The target is an ImmA/IrrE family metallo-endopeptidase from Rhodococcus sp. SGAir0479.

Target sequence: MSVETVAQIRERARNDAWAVLDQYWDDGVFPVDPIKVAGAMGIKVYSASLESDCFGMIIGAPDGSADIYLDADQPLNRLRFTCAHEIGHYVDNTSKIDGTELAFVDRRSDAGRGTAPEVYANEFAGSLLMPADQISRELERNPSMTPMELAAKFEVSLDAMRYRLNLLKNG

Starting minibinder: MLDDLPKVTIKVSKEDGIYRLEVEMNGEKDVRYVREDGTLASVENGDHLPKYIEKHFLKVMKIVLESRQ

Computed backbone of the complex, before any changes:
């Protein structure tokens, strides 16, 4: 039985994020609004009060669509990343052959766990919210932009932008 | 942007092998009691939510409670 490597998972996630932006988002418009992207894909997004340590979750619907629930008590930049992360689970699930039932819960205590679906969803979210070509265009426009200034412009956390920039450097 | 999204409250618990799912939306509360095998044990406050939402939240109940371990 063949399994994907971490590098293969990340490459697939990057390509899938590019395809989603190409299909559902206007080229050159940023920051990307993941809630609008989800809506364009037919995914229903709710602001939720979850009595748990969850950032969000995604549940597949019988008609092949999905519902995303975002915890209302998180900062907007994290909420945006959570939404993009859940879209990643949606896209990953629709590409699988075995027909895995779509249901994921993203807990605060499990953040950063290295399972294959979480590796995919994190790479997808980063690529969706911080497209490499858009970062390059901003740095061409203003080569002295700091990671903090980029994070503000892309409406992501400083940690998320630093991680993204390190990935783009190391390829 | 958050103010434009539909709002929902979701509560999940389990006692004596019965899952309790409570969903509140637009001031209407719906409670389902579901056995571990997925069969419906009982309903409180009727069917105020569409049936497809009930089916989705059964999956949520299992995942949320299992992920708390």
């Amino acid at each position: 039985m063949s399994v994907e490597t971490v590098a293969q998972i990340r490459e697939r996630a990057r390509n899938d994020a590019w395809a989603v932006l190409d299909q559902y988002w206007d080229d050159g418009v940023f920051p990307v609004d993941p809630i609008k992207v989800a809506g364009a894909m037919g995914i229903k997004v709710y602001s939720a009060s979850l009595e748990s340590d969850c950032f969000g979750m995604i549940i597949g619907a019988p008609d092949g669509s999905a519902d995303i629930y975002l915890d209302a008590d998180q900062p907007l930049n994290r909420l945006r990343f959570t939404c993009a992360h859940e879209i990643g689970h949606y896209v990953d699930n629709t590409s699988k052959i075995d027909g895995t039932e779509l249901a994921f819960v993203d807990r605060r205590s499990d953040a950063g766990r290295g399972t294959a679906p979480e590796v995919y969803a994190n790479e997808f979210a980063g690529s969706l919210l911080m497209p490499a070509d858009q970062i390059s265009r901003e740095l061409e426009r203003n080569p002295s932009m700091t990671p903090m200034e980029l994070a503000a412009k892309f409406e992501v956390s400083l940690d998320a932008m630093r991680y993204r920039l390190n990935l783009l450097k190391n390829g | 942007m958050l103010d434009d999204l539909p709002k929902v409250t979701i509560k999940v618990s389990k006692e004596d092998g019965i899952y309790r799912l409570e969903v509140e939306m637009n001031g209407e509360k719906d409670v389902r009691y579901v056995r571990e095998d997925g069969t419906l044990a009982s309903v409180e406050n009727g069917d105020h939510l569409p049936k497809y939402i009930e089916k989705h939240f059964l999956k949520v109940m299992k995942i949320v409670l299992e992920s708390r371990q």

All structures and binding effects described here are computed, not measured.

What does P6E/I53S do to the starting binder? P6, in a loop, rests on target Y46 and forms a backbone hydrogen bond with target S47, while I53, in another loop, has no steady partner. The pair is computed to be favorable and becomes the working design. E6 keeps proline's contacts and adds a salt bridge to target K44, and S53 just grazes target P62. Elsewhere, binder V60 gains target A103, while binder Y52, H56 and F57 lose some packing. The new charge pair is a plausible reason, though the trial does not separate the swaps.

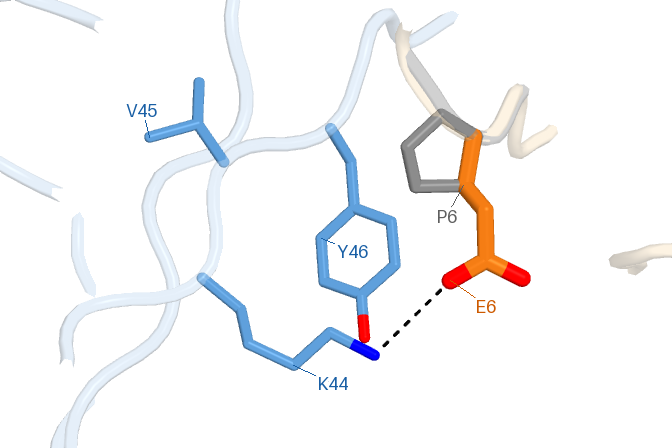
P6E is shown with target K44, V45 and Y46, with the old side chain in gray, the new one in orange and target residues in blue. The close-ups each come from a single predicted structure, whose polar contacts are dashed; the description keeps to bonds found in a majority of the models.

How does the working design respond to K14V/H56N/I63Q? K14, on the first strand, makes no lasting target contact. In the helix, H56 hydrogen-bonds to the backbone of target G60 and T100 and lies against T100, E101 and A103, while I63 packs against target V105 and R107. Predicted binding is about the same, so the swaps are not kept. V14 stays clear of the target, N56 retains target G60 and A103, and Q63 keeps V105 while hydrogen-bonding to R107. Small gains and losses may cancel.

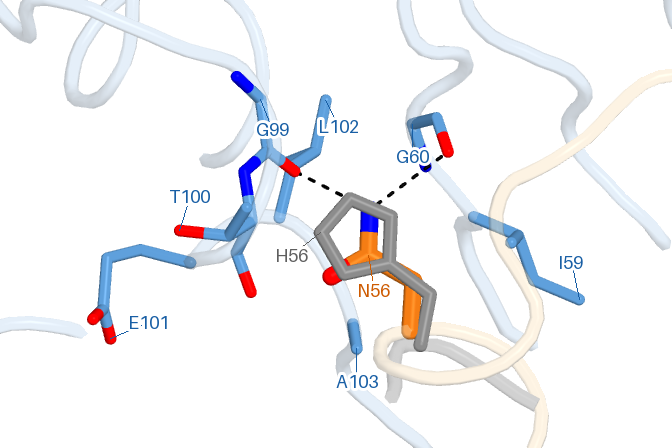
H56N is shown with target G60, T100, E101 and A103.

What about M25V/H56Q/V64Y? M25, on the second strand, leans on target Y46, H56 holds target G60 and T100, and V64, in the helix, touches target V105. The set is expected to hurt and is dropped. V25 no longer reaches Y46, and Q56 bonds to the backbone of target G60 and L102. Y64 trades V105 for target L50, C54 and M57 and the backbone of E51, a backbone contact that binder R68 loses. Tyrosine's new contacts may not make up for the packing given up.

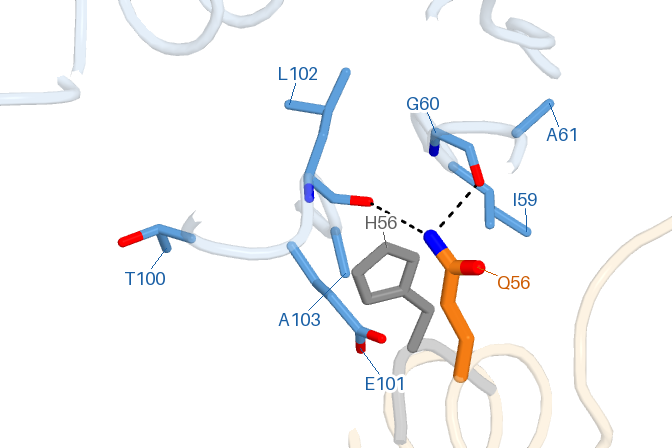
H56Q is shown with target G60, T100, E101 and L102.

How does E6Q/V8Y/K11R fare? E6 pairs with target K44, and K11 lies against target E51. Between them, V8 on the first strand nestles against target Y46, A48 and Y69, its backbone bonded to S47 and S49. This variant is predicted to bind far more weakly and is discarded. No reliable bound arrangement emerges, so there are no new contacts to read. Tyrosine may be too large for valine's place, and glutamine cannot form the salt bridge.

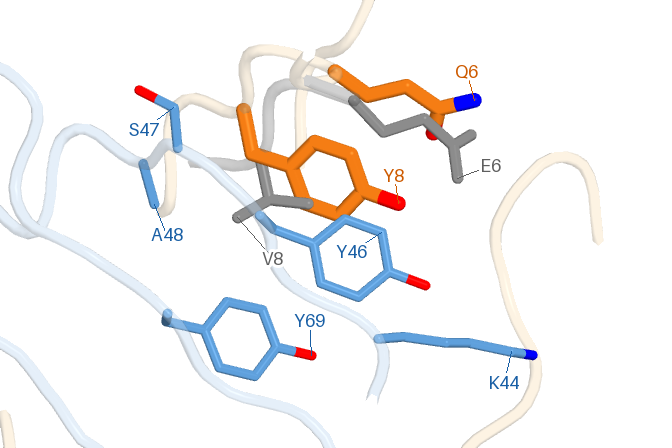
V8Y and E6Q are shown with target K44, Y46, A48 and Y69.

What follows from T9L/K51I/Y52W? Strand residue T9 touches target S49, and loop residue K51 skims target A61, P62 and D63. Its neighbor Y52 packs against target I59, A61 and D67 and hydrogen-bonds to D67 and Y69. The combination is computed to be unfavorable and is set aside. L9 and I51 hardly meet the target, W52 keeps only target I59, and binder R68 loses its salt bridge to target E51. Tryptophan lacks the hydroxyl that can both donate and accept hydrogen bonds, which may account for part of the cost.

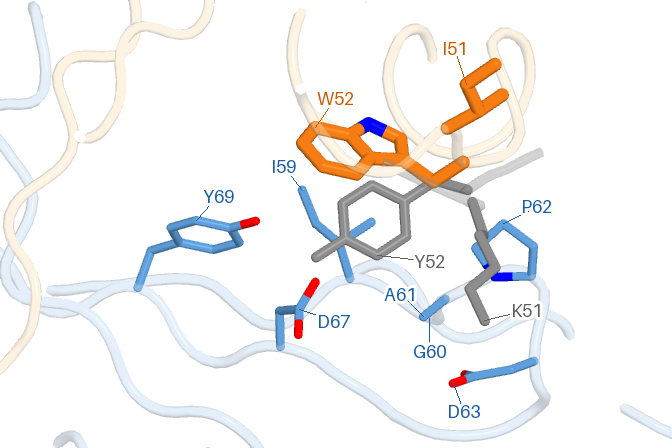
Y52W and K51I are shown with target I59, A61, P62, D67 and Y69.

What if the swaps are K7R/Y52R? K7, on the first strand, only brushes target S47, while Y52 has the packing and hydrogen bonds just described. Weaker binding is predicted, and the working design stands. R7 stays as peripheral as lysine. R52 keeps target A61 and forms a salt bridge with target D67, but gives up I59 and Y69. Taken with the tryptophan trial, this suggests that the site prefers tyrosine's combination of ring and hydroxyl, even over a complementary charge.

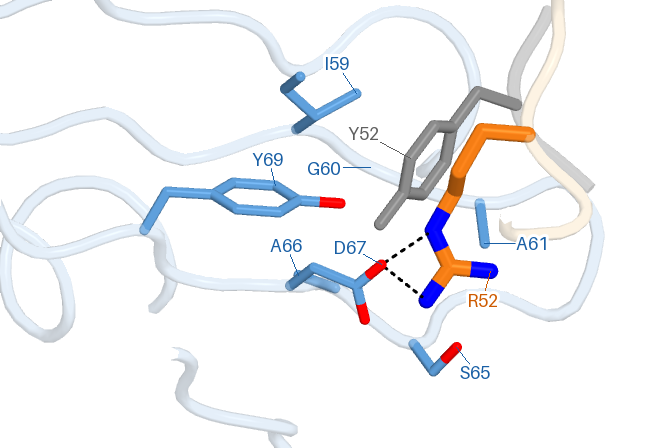
Y52R is shown with target I59, A61, D67 and Y69.

Where does V8E/S67Q lead? V8 sits against target Y46, A48 and Y69, and S67, in the helix, touches target R107. The pair is expected to hurt badly and is not retained. The binder has no dependable modelled position on the target. A likely cause is placing a carboxylate among largely nonpolar side chains, where it would shed water without gaining a countercharge, although S67Q may contribute.

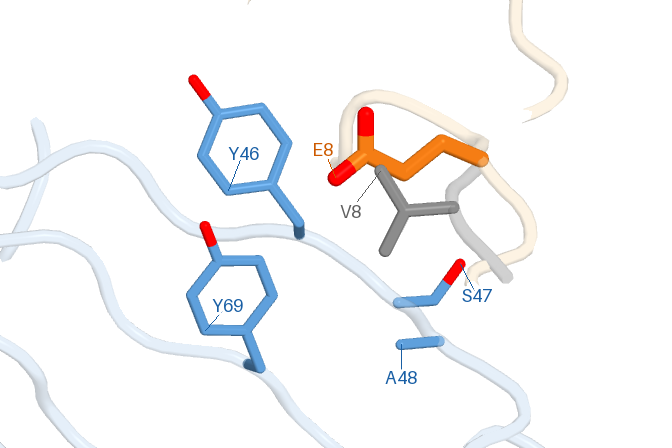
V8E is shown with target Y46, S47, A48 and Y69.

What is the effect of E6Q/V8Y/I10L? E6 engages target K44, and V8 meets target Y46, A48 and Y69. Further along the strand, I10 packs against target L50 and Y69 and bonds to S49 through its backbone. The swaps are computed to be strongly unfavorable and are abandoned. Again, no trustworthy complex forms. E6Q/V8Y is shared with an earlier trial that ends the same way, so suspicion falls on that pair and little can be learned about leucine.

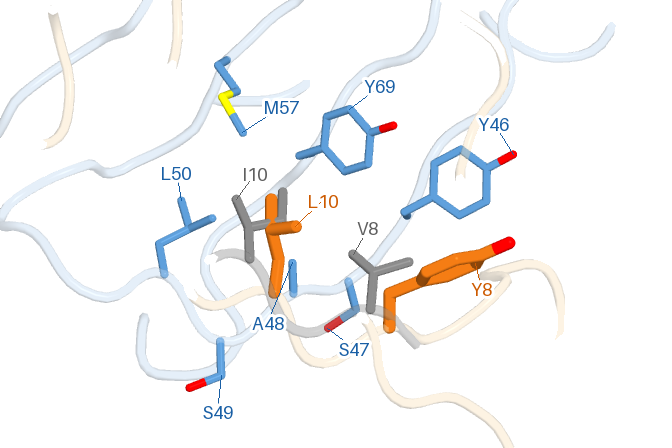
V8Y and I10L are shown with target Y46, A48, L50 and Y69.

How does E6H/S67A/R68F compare? E6 pairs with target K44 and S67 touches target R107. Near the helix's end, R68 forms a salt bridge with target E51 and a hydrogen bond to its backbone. Much weaker binding is predicted, so none of these carries forward. H6 keeps target Y46 and S47, A67 keeps R107, and F68 lies on target E51 and S52, but both salt bridges disappear. Losing them together may explain the drop, as may setting a greasy ring on a polar loop.

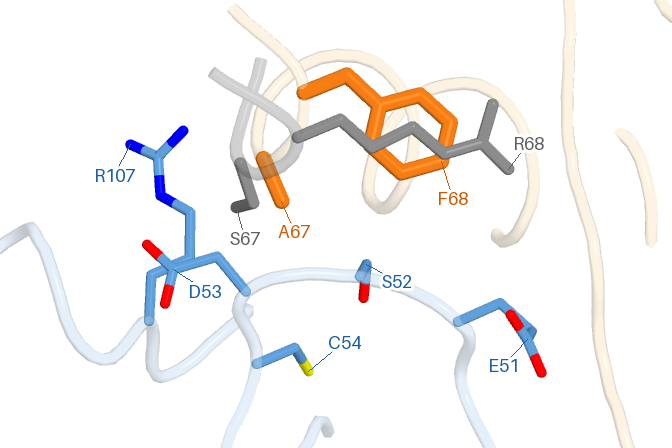
S67A and R68F are shown with target E51, S52, D53 and R107.

What happens with E6S/I10V? E6 supplies the charge opposite target K44, and I10 the packing against target L50 and Y69. A large loss of binding is expected, and the pair is dropped. The model cannot place this binder with confidence. Valine is only one carbon smaller than isoleucine, but looser packing combined with an uncharged position 6 could unsettle the strand. Neither swap can be blamed individually.

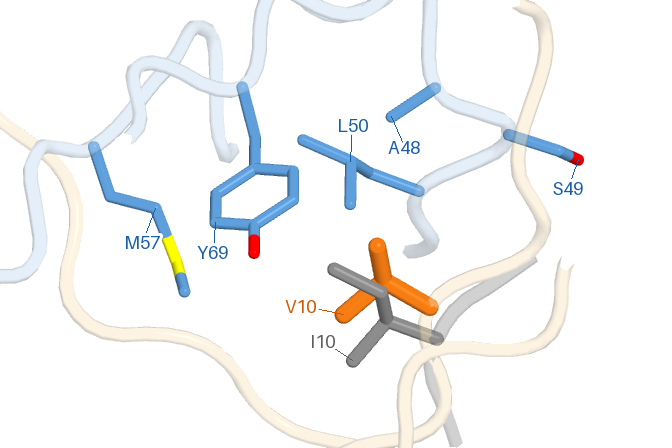
I10V is shown with target S49, L50, M57 and Y69.

What does H56T do on its own? H56 bonds to the backbone of target G60 and T100 and packs against T100, E101 and A103. The swap is computed to be roughly neutral, and the working design keeps histidine. T56 exchanges those contacts for a hydrogen bond to target E101, which binder S53 now also reaches. Histidine's many contacts therefore appear replaceable.

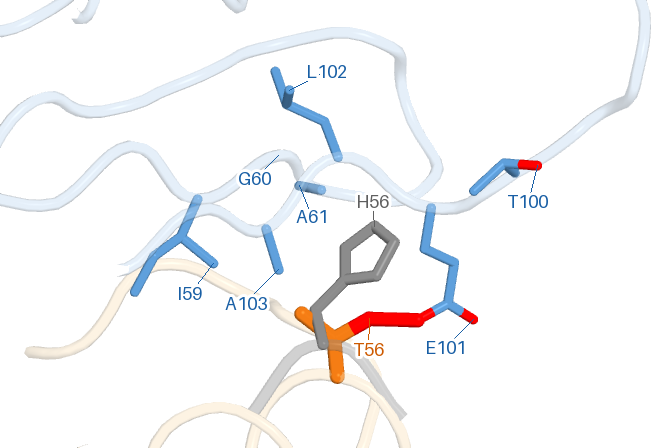
H56T is shown with target G60, T100, E101 and A103.

And what of I10E/M25Q/I63N? All three old side chains are hydrophobic, with I10 on target L50 and Y69, M25 on target Y46, and I63 on target V105 and R107. The trio is predicted to bind far more weakly and is discarded. No credible docked structure results. Making these positions polar probably strips away too much nonpolar packing, and a charge beside target L50 looks especially costly.

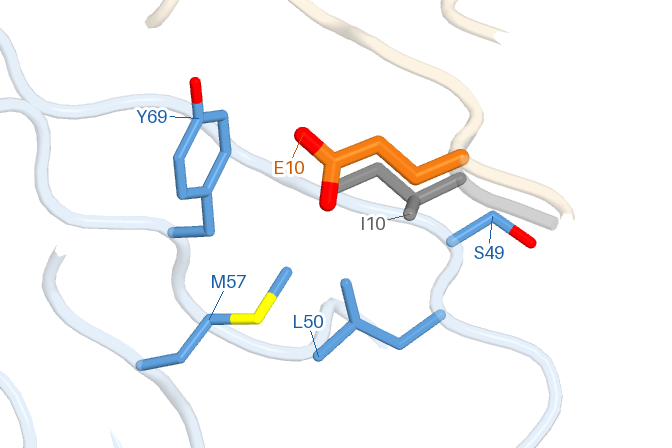
I10E is shown with target S49, L50, M57 and Y69.

How does E6K/S67T/R68M turn out? E6 and R68 pair with target K44 and E51, respectively, while S67 rests on target R107. The set is expected to hurt and is not kept. K6 preserves the contacts with target Y46 and S47 but puts a positive charge near K44. T67 keeps R107 and adds packing and a hydrogen bond at target D53, while M68 lies on target E51 and S52. The lost salt bridges may outweigh threonine's additions.

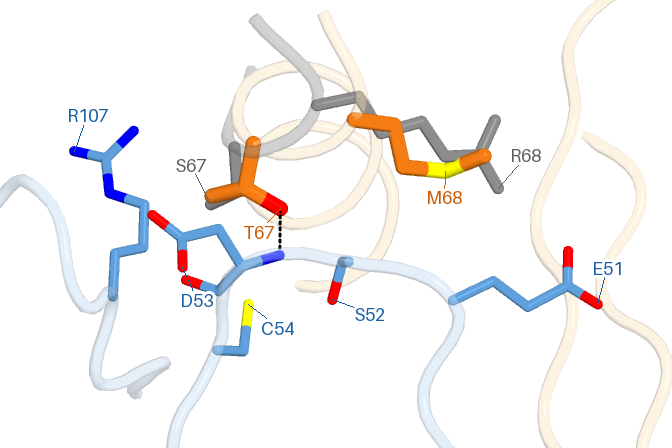
S67T and R68M are shown with target E51, S52, D53 and R107.

What comes of S53M/V64K? S53 grazes target P62, and V64 packs against target V105. The pair is computed to be unfavorable, leaving the working design in place. M53 reaches target Y46, while K64 leaves V105 to bond with the backbone of target L50 and lie against E51. As with tyrosine at 64, a longer side chain abandons V105 and binder R68 loses its backbone bond to target E51. Compact valine may simply fit better.

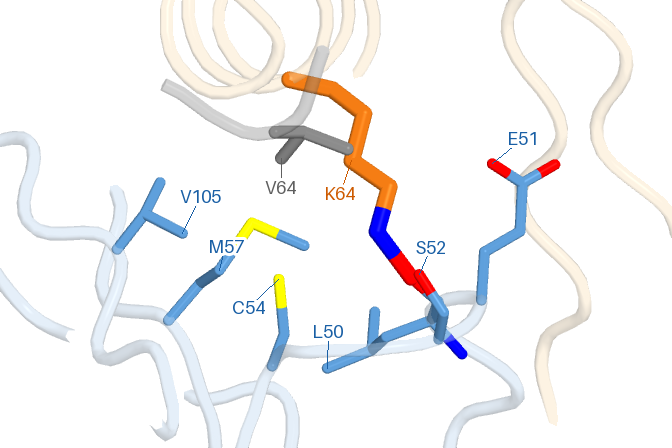
V64K is shown with target L50, E51 and V105.

What does L21F/F57V/I63Q bring? Neither L21, on the second strand, nor F57, in the helix, touches the target steadily, whereas I63 packs against target V105 and R107. This variant is predicted to bind more tightly and becomes the working design. Q63 hydrogen-bonds to the backbone of target A103 and V105 and packs against F104 and V105. F21 brushes target I59, V57 makes no steady contact, and binder R68 loses both its bonds to target E51, so these seem dispensable here. An amide suits a strand's exposed backbone, but I63Q brings no net gain in its earlier combination. The other two swaps may help position it.

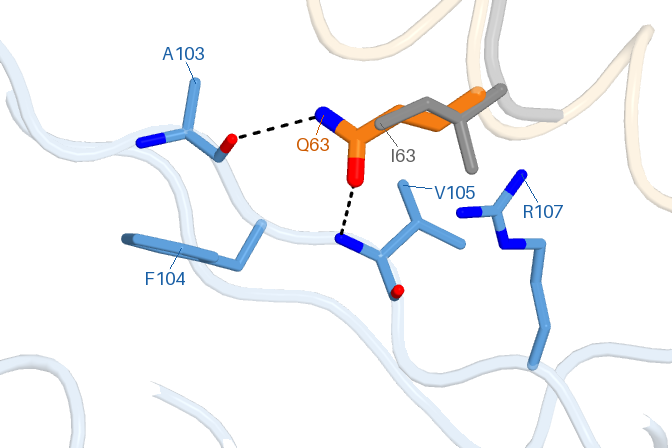
I63Q is shown with target A103, F104, V105 and R107.

What does H56T do in this new setting? H56 now bonds to the backbone of target G60 and lies against target E101. The swap is expected to help and is adopted. T56 only skims target I59, G60, E101, L102 and A103, while binder Y52 gains packing on G60. These contacts do not clearly explain the gain. Since the same swap is neutral earlier, its value appears to depend on the surrounding residues.

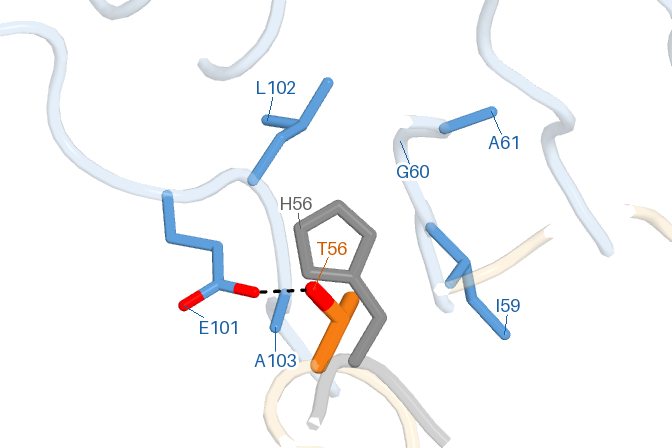
H56T is shown with target I59, G60, E101, L102 and A103.

The best design overall carries P6E/L21F/I53S/H56T/F57V/I63Q. It has a confidently modelled interface and is predicted to bind far more tightly than the start.

Final sequence: MLDDLEKVTIKVSKEDGIYRFEVEMNGEKDVRYVREDGTLASVENGDHLPKYSEKTVLKVMKQVLESRQ

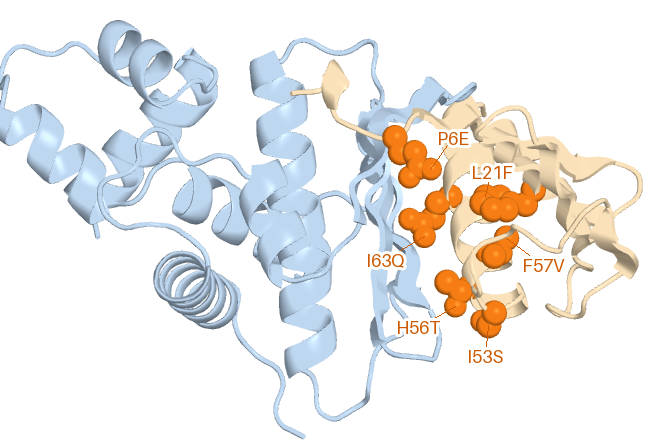
The whole final complex is shown with the target in pale blue, the binder in pale orange and the side chains that differ from the start as orange spheres.

For this target, the predictions favor a binder strand that pairs with the backbone of target S47 and S49. Valine at binder position 8 and isoleucine at 10 supply its packing against target Y46, A48, L50 and Y69, supported by binder L5 and M25 on Y46. Glutamate at 6 complements target K44, and lysine at 11 complements target E51. In the binder's loop, tyrosine at 52 offers a ring for target I59 and A61 and a hydroxyl for D67 and Y69.

Along the binder's helix, the favored arrangement has a small threonine at 56, valines at 60 and 64 against target M57, I59, A103 and V105, and glutamine at 63 bonding to the backbone of target A103 and V105. Binder K59 and E66 add salt bridges to target E101 and R107, though no trial tests them.

The predictions argue against bulk or charge at binder position 8, disturbing I10, removing the acid at 6, replacing Y52 and lengthening the side chain at 64. Each of these warnings comes from swaps made in combination, so it is firmer for the combination than for any single residue.